# Fitting a nanobody to a bacterial single-stranded DNA-binding protein

A phenylalanine sits on a strand of the single-stranded DNA-binding protein from an Actinomycetota bacterium, offering an aromatic ring near a helix of acidic residues and alanines. That patch is where our nanobody is modelled to dock. None of these binders has been made or tested, so the structures and binding effects are all predictions.

Target sequence: MADNTITLVGNLTRDPELRFTANGRAVASFGIAVGRRYQVNGEWQEQTSYFNVTAWGDLGENAAASLSKGTRIVVTGRLEQREYTTREGDKRTAIDVIADELGPSPRR

Starting nanobody: QVQLQESGGGLVQAGGSLRLSCAASGNITSSDPMGWYRQAPGKEREFVAGIFLRFTSYADSVKGRFTISRDNAKNTVYLQMNSLKPEDTAVYYCAARLRGREPRYWGQGTQVTVSS

Modelled complex:
């Protein structure tokens, strides 16, 4: 069975947060802003999409130690959907990016 | 090699406090993850608290009662344990890991006993 894959290039929206789970495993989280440029009637437009990124273990520790708000990175990984229920009983979904690799993006 | 030495364990009445210390030496630095685990008789070793750079994390059973901190100049990690309960009775182990590497290093443990 093939797993999904995704590659994102963008800038951190905040400094990483790092916590340890009940088993002592590290997990870091941060947001990434991904810009997209396109033309409408010859005019350049820009749209920004925001994704939550989760990095586990050593990758998460290294991300927390080395990345900060505004850092431009390449993320490779997979998407995971999760459901949750709001306080008012509404079911909602969220998409998380689970990172496999993170790297600087020298192309700017 | 990494060496970890715990201290500060002992016997304390319920509701009391203890402060554990873990002095690290060898290749471990203040930029490496460190933490505390505990093992009660007949149970598996469980995570208590961890510290890495500015980040701290706690097991649910100790949140609000225990505080982990680090003295970077002394390369020492502390566990302040307040409002102790008999279920906190265990051998407490200091643990450390070189960032980006395995395996985890362990101290020899210090006994904490909380009497009712």
């Amino acid at each position: 069975m093939a797993d999904n894959t995704i590659t994102l290039v963008g800038n951190l929206t905040r400094d990483p947060e790092l916590r340890f789970t009940a088993n002592g495993r590290a997990v870091a989280s941060f947001g990434i802003a991904v810009g997209r440029r396109y033309q409408v009637n010859g005019e350049w437009q820009e749209q920004t999409s925001y994704f939550n990124v989760t990095a586990w273990g050593d990758l998460g520790e290294n991300a927390a130690a080395s990345l900060s708000k505004g850092t431009r990175i390449v993320v490779t990984g997979r998407l995971e959907q999760r459901e949750y229920t709001t306080r008012e009983g509404d079911k909602r979904t969220a998409i998380d990016v689970i990172a496999d690799e993170l790297g600087p993006s020298p192309r700017r | 090699q990494v060496q970890l030495q715990e201290s500060g364990g002992g016997l304390v009445q319920a509701g009391g406090s203890l402060r554990l210390s873990c002095a690290a030496s060898g290749n471990i630095t203040s930029s490496d993850p460190m933490g505390w685990y505990r093992q009660a008789p007949g149970k598996e070793r469980e995570f208590v608290a961890g510290i890495f750079l500015r980040f701290t994390s706690y097991a649910d059973s100790v949140k609000g009662r225990f505080t982990i901190s680090r003295d970077n100049a002394k390369n020492t990690v502390y566990l302040q344990m307040n409002s102790l309960k008999p279920e906190d009775t265990a051998v407490y182990y200091c643990a450390a890991r070189l960032r980006g590497r395995e395996p985890r290093y362990w101290g020899q443990g210090t006994q904490v006993t909380v009497s009712s």

Residues are numbered sequentially along each chain, not by an antibody scheme. At the start, the binder's CDR2 loop lies across target residues Pro16 to Phe20 and reaches the helix, framework residue Phe47 rests against the target's Phe20, and CDR3 faces its Asp58 and Glu61. Each mutant is built from, and compared with, the best design so far: the current lead.

## 1. F55T and G100K

The binder's Phe55, in CDR2, lies against target Pro16, Glu17, Leu18 and Ala64, while Gly100 in CDR3 grazes Asp58 and Glu61. What these replacements do to predicted binding is weaken it sharply. No reliable pose emerges, perhaps because threonine is too small to cover the ring's patch, though the lysine may also contribute.

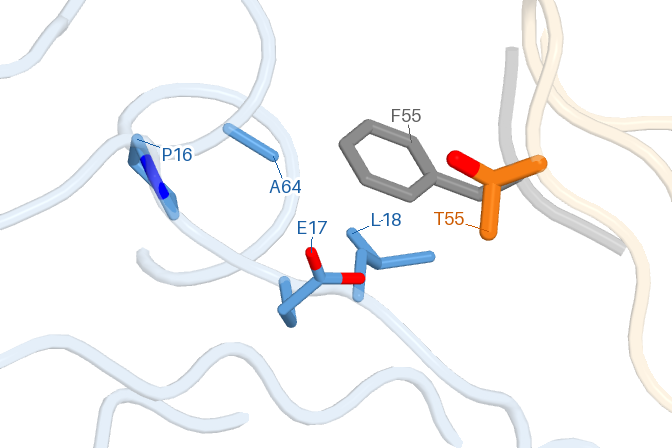
F55T laid onto the earlier pose, with the old side chain gray, the new one orange, and target Pro16, Glu17, Leu18 and Ala64 blue. Here and below, any dashes link polar atoms that lie close in one sampled model; the text goes by what most predictions agree on, which may be fewer bonds.

## 2. S57W and G100H

Ser57 in CDR2 touches target Arg19 and Phe20 and hydrogen bonds to the latter's backbone; Gly100 skims the target's acidic pair. These replacements seem to diminish modelled affinity greatly, and the binder cannot be placed with confidence. Both exchange a small residue for a ring, so crowding is plausible.

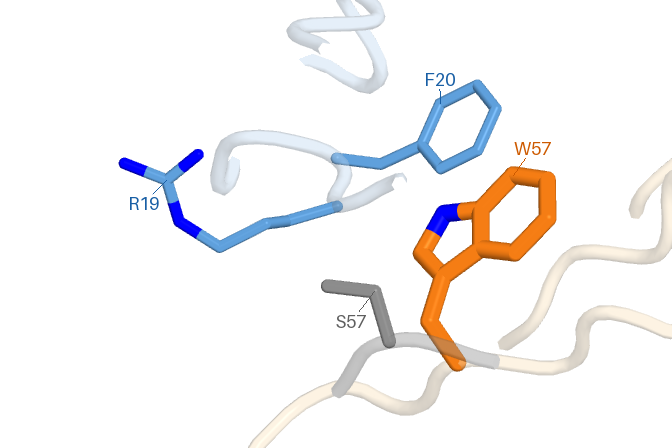
S57W beside target Arg19 and Phe20.

## 3. F55D and S57I

This mutant changes Phe55 and Ser57, which together cover the target from Pro16 to Phe20. Here is the call: predicted binding is far down. With no trustworthy pose, we can only infer that a carboxylate suits neither greasy Leu18 nor acidic Glu17 on the target, and that isoleucine may be too bulky.

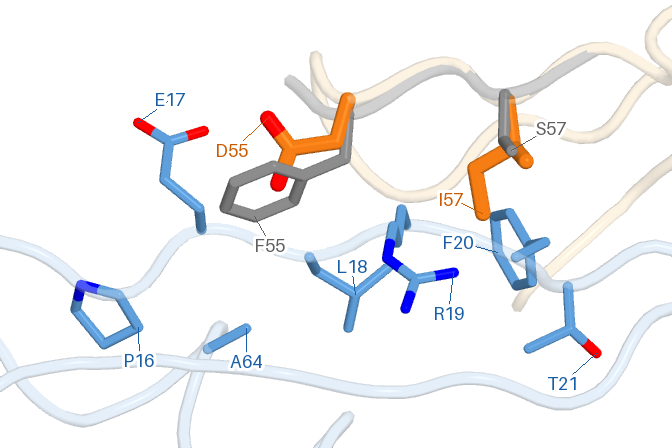
F55D and S57I laid onto the earlier pose, with target Pro16 through Thr21 and Ala64.

## 4. P33R and G50R

Pro33 in CDR1 lightly contacts target Glu61, and Gly50 in CDR2 just reaches target Phe20. The arginines leave the nanobody a much weaker binder in the prediction, with no settled docking position. Positive charge looks attractive near an acidic helix, but these long side chains may lack room.

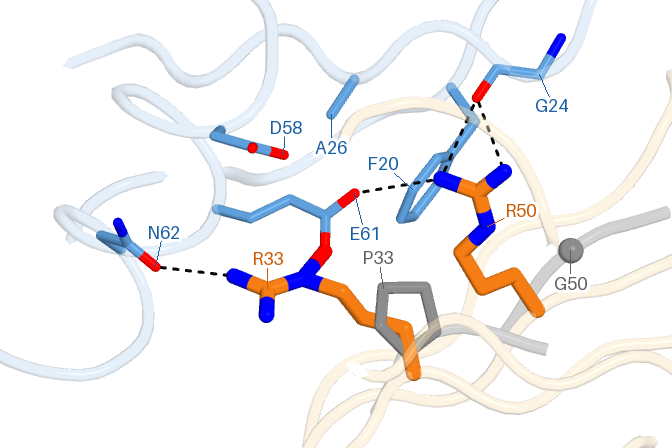
P33R and G50R with target Phe20, Gly24, Ala26, Asp58, Glu61 and Asn62.

## 5. P33L and F55I

Pro33, at the edge of target Glu61, changes along with Phe55, the ring over target Leu18. Carrying both replacements, the binder is predicted to be severely impaired relative to the current lead. Its placement is uncertain. Isoleucine keeps the hydrophobicity but loses the flat face, which may matter, as may leucine's added bulk.

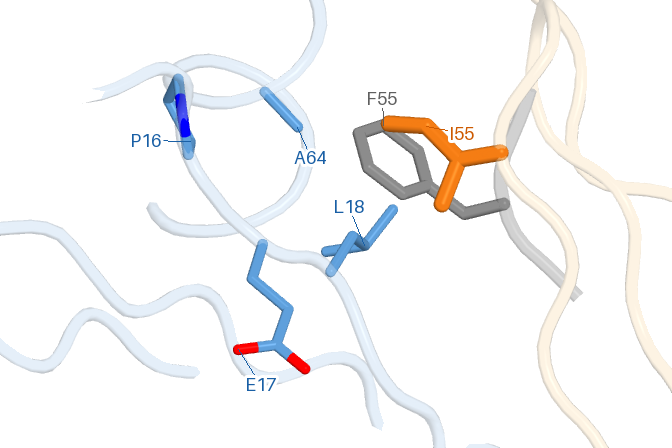
F55I with target Pro16, Glu17, Leu18 and Ala64.

## 6. P33L and F52W

The same Pro33 replacement now accompanies a change to Phe52, a CDR2 ring nestled against target Leu18, Phe20 and Glu61. The pair is a large loss for computed binding and yields no convincing complex. Tryptophan and leucine might overfill the space between the target's strand and helix.

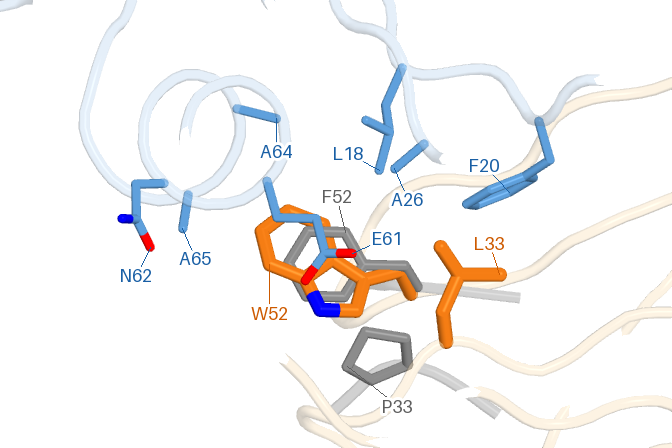
F52W and P33L among target residues including Leu18, Phe20 and Glu61.

## 7. R97H and R101Q

In CDR3, Arg97 forms salt bridges with target Asp58 and Glu61, while Arg101 only brushes Asp58. What these replacements do to predicted binding is strengthen it, and this mutant becomes the current lead.

His97 gives up the salt bridges but rests against Glu61 and hydrogen bonds to it; Gln101 stays peripheral. Nearby, the binder's Arg99 gains contact with target Ala65, and its Gly100 backbone hydrogen bonds to Glu61. The loop may sit better on the helix, though neither replacement can claim that alone.

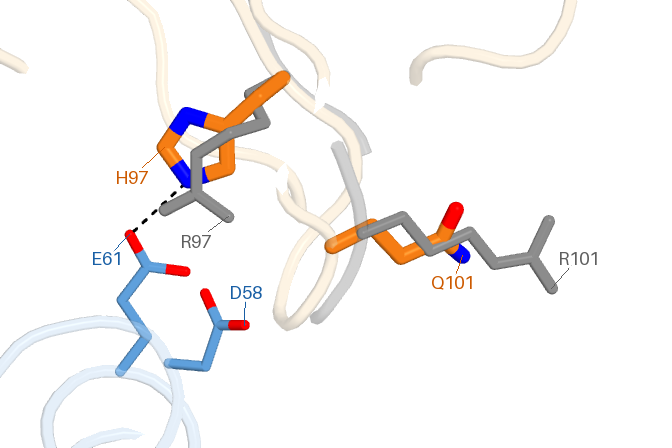
R97H and R101Q with target Asp58 and Glu61.

## 8. F55Y and S57T

Phe55, against target Pro16 through Leu18 and Ala64, gains a hydroxyl. Ser57, bonded to the target's Phe20 backbone, gains a methyl group. Together they seem to diminish computed affinity steeply, leaving no dependable pose. Such small additions suggest a tight fit at one or both positions.

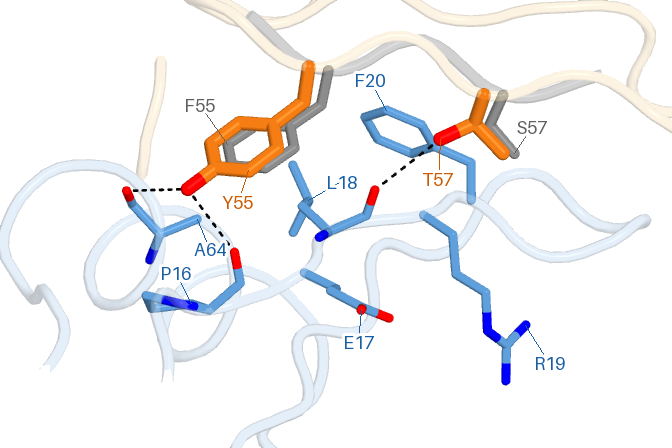
F55Y and S57T with target Pro16 through Phe20 and Ala64.

## 9. G50E and L53Y

Gly50 sits at the fringe of target Phe20, and Leu53, also in CDR2, leans on target Ala65. The call for this pair: modelled binding is down by a wide margin. There is no reliable structure to inspect, but glutamate could be burying a charge beside Phe20, or tyrosine could fit poorly against the helix.

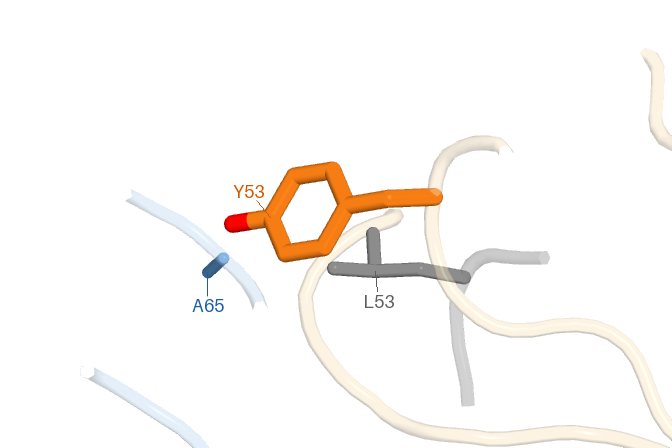
L53Y beside target Ala65.

## 10. P33N and S57G

In the current lead, Pro33 presses against target Phe20 and Glu61, and Ser57 retains its hydrogen bond to the Phe20 backbone. The replacements leave the nanobody a stronger predicted binder, and both carry forward.

Asn33 hydrogen bonds to Glu61, while Gly57 hardly meets Phe20. The binder's Phe47 picks up target Asn23, and its Gly100 backbone bonds to target Asp58. In exchange, Phe52 loses Phe20 and His97 loses its hold on Glu61. An amide partner for the glutamate, extra room beside the strand, or both may outweigh those losses.

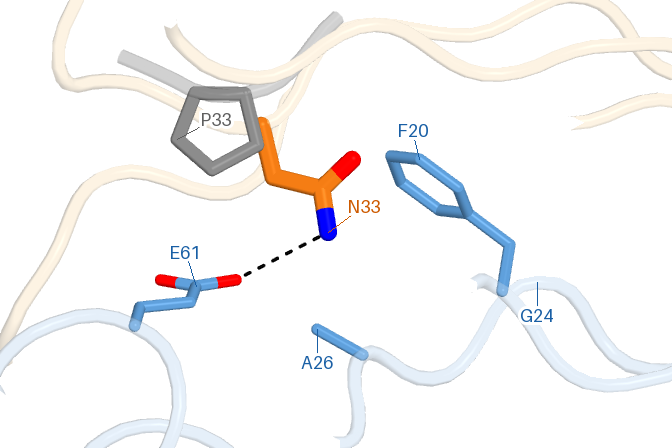
P33N with target Phe20, Gly24, Ala26 and Glu61.

## 11. R54K and H97K

Arg54 in CDR2 now only skirts target Asp15, Pro16 and Ala64, and His97 is similarly loose against Asp58 and Glu61. Carrying both lysines, the binder is improved in predicted binding and becomes the current lead.

Lys97 forms salt bridges with Asp58 and Glu61, Lys54 makes no lasting contact, and the Gly100 backbone loses its bond to Asp58. Restoring positive charge at the acidic pair is the likeliest explanation, although H97K is not tested alone.

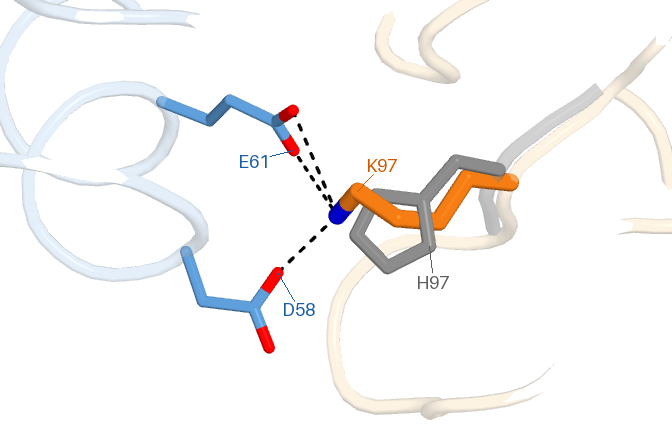
H97K with target Asp58 and Glu61.

## 12. F55L and G100K

Phe55 now covers target Glu17 and Leu18, while Gly100 has only slight contact with target Asp58. This mutant is a heavy loss for predicted binding, with no credible pose. Leucine may be a poor substitute for a ring, or CDR3 may need glycine's small size and flexibility.

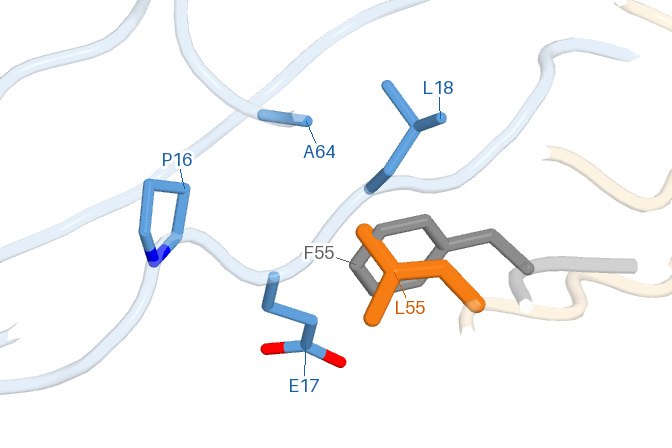
F55L with target Pro16, Glu17, Leu18 and Ala64.

## 13. L53Y and F55D

Leu53 meets the target's helix at Ala65, and Phe55 meets its strand at Glu17 and Leu18. What replacing both does to modelled binding is weaken it drastically. The docking is unresolved, but aspartate would plausibly sacrifice hydrophobic contact and repel Glu17. Tyrosine's share is unknown.

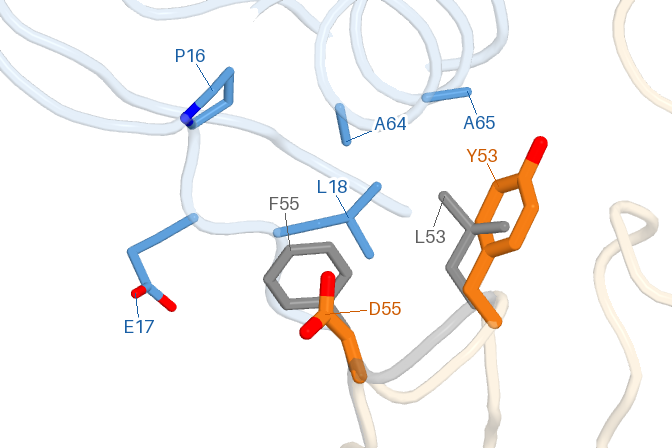
F55D and L53Y laid onto the earlier pose, with target Pro16, Glu17, Leu18, Ala64 and Ala65.

## 14. F52A and K97R

Phe52 rests on target Leu18 and Glu61, and Lys97 pairs with target Asp58 and Glu61. The replacements seem to diminish predicted affinity greatly.

Arg97 keeps the salt bridges, but Ala52 scarcely reaches Leu18 and Phe20. A new contact between the binder's Leu53 and target Ala64 does not compensate. Since the charge pairing survives, the missing ring is the more probable cause.

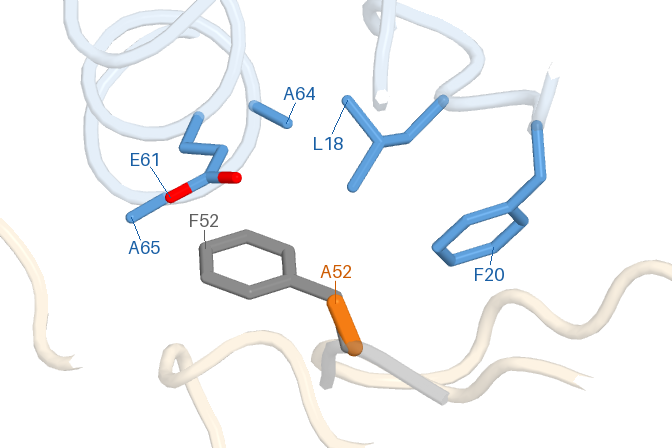
F52A with target Leu18, Phe20, Glu61, Ala64 and Ala65.

## 15. I51L and T56V

Ile51 and Thr56, both in CDR2, make only glancing contact with target Phe20. Here the call is that computed binding is about flat, so the current lead stays. Leu51 and Val56 remain just as marginal, which probably explains why these similarly sized side chains change little.

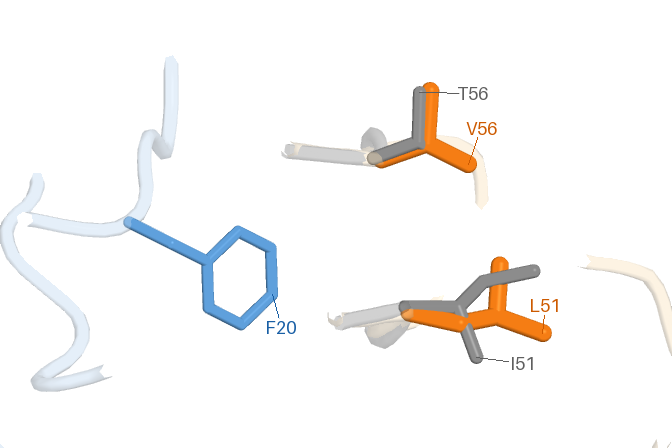
I51L and T56V near target Phe20.

## 16. N33P and R104D

Asn33 lies against target Glu61 and hydrogen bonds to it, while Arg104 in CDR3 grazes target Gly24. The replacements leave the nanobody a far weaker binder in the model.

Pro33 still touches Glu61 but cannot donate the hydrogen bond, and Asp104 has no steady partner. The binder's Lys97 loses its salt bridges, while Arg99 trades a hydrogen bond to target Asn62 for a salt bridge with Asp58. Either the proline or the added negative charge could be unsettling this polar network.

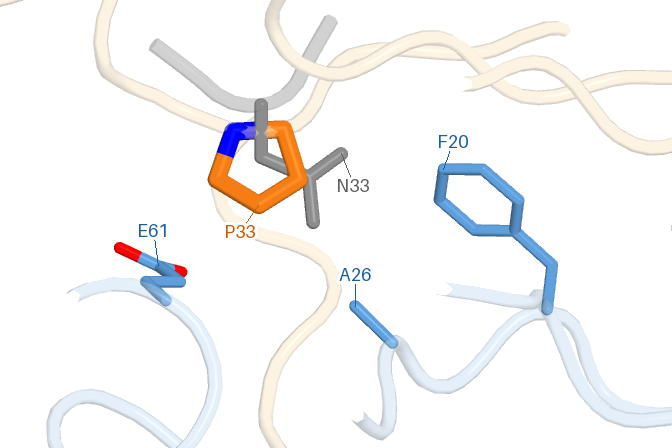
N33P with target Phe20, Ala26 and Glu61.

## 17. F55W and R99K

Phe55 sits on target Glu17 and Leu18, and Arg99 touches and hydrogen bonds to target Asn62. Carrying both replacements, the binder is essentially unchanged in predicted binding, and the current lead is kept.

Trp55 covers Leu18 and Ala64 and hydrogen bonds to Glu17, whereas Lys99 nearly lets go of Asn62. Both replacements may be tolerated, or a gain at one position may cancel a loss at the other.

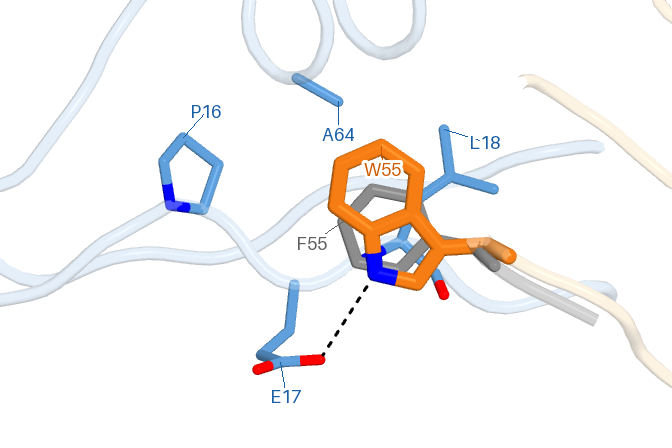
F55W with target Pro16, Glu17, Leu18 and Ala64.

## The resulting design

The best design is mutant 11, which differs from the start by P33N, R54K, S57G, R97K and R101Q. It is predicted to bind far better than the starting nanobody, with moderate confidence in the modelled interface.

Final sequence: QVQLQESGGGLVQAGGSLRLSCAASGNITSSDNMGWYRQAPGKEREFVAGIFLKFTGYADSVKGRFTISRDNAKNTVYLQMNSLKPEDTAVYYCAAKLRGQEPRYWGQGTQVTVSS

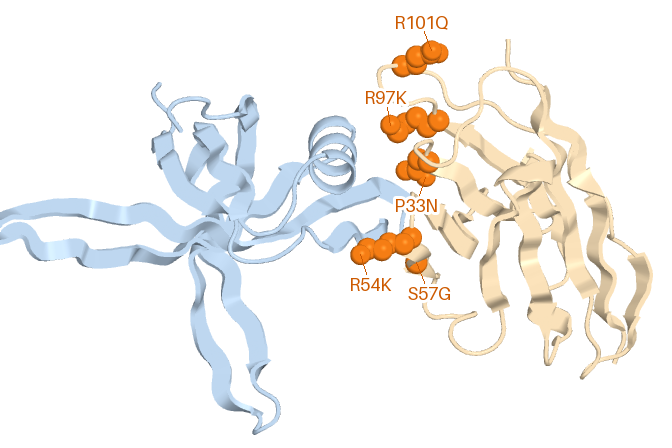
The final complex, with the target pale blue, the binder pale orange and side chains that differ from the start as orange spheres.

## What this target wants

The predictions favor hydrophobic cover for the strand and neighboring helix: binder Phe47 over target Phe20 and the adjoining loop, Phe52 and Phe55 around target Leu18, and Leu53 on target Ala65. Position 55 appears to suit phenylalanine or tryptophan, although the mutant with tyrosine there, alongside S57T, fares badly.

For the helix's polar side, they favor complementary partners: a positive side chain at binder position 97 for Asp58 and Glu61, asparagine at 33 for Glu61, and a hydrogen bond donor such as Arg99 for Asn62.

They argue for keeping glycine at binder positions 50, 57 and 100, and for avoiding aliphatic, small or acidic residues at 55, alanine or tryptophan at 52, tyrosine at 53, and leucine or arginine at 33. Because every mutant pairs its replacements, each of these preferences remains an inference.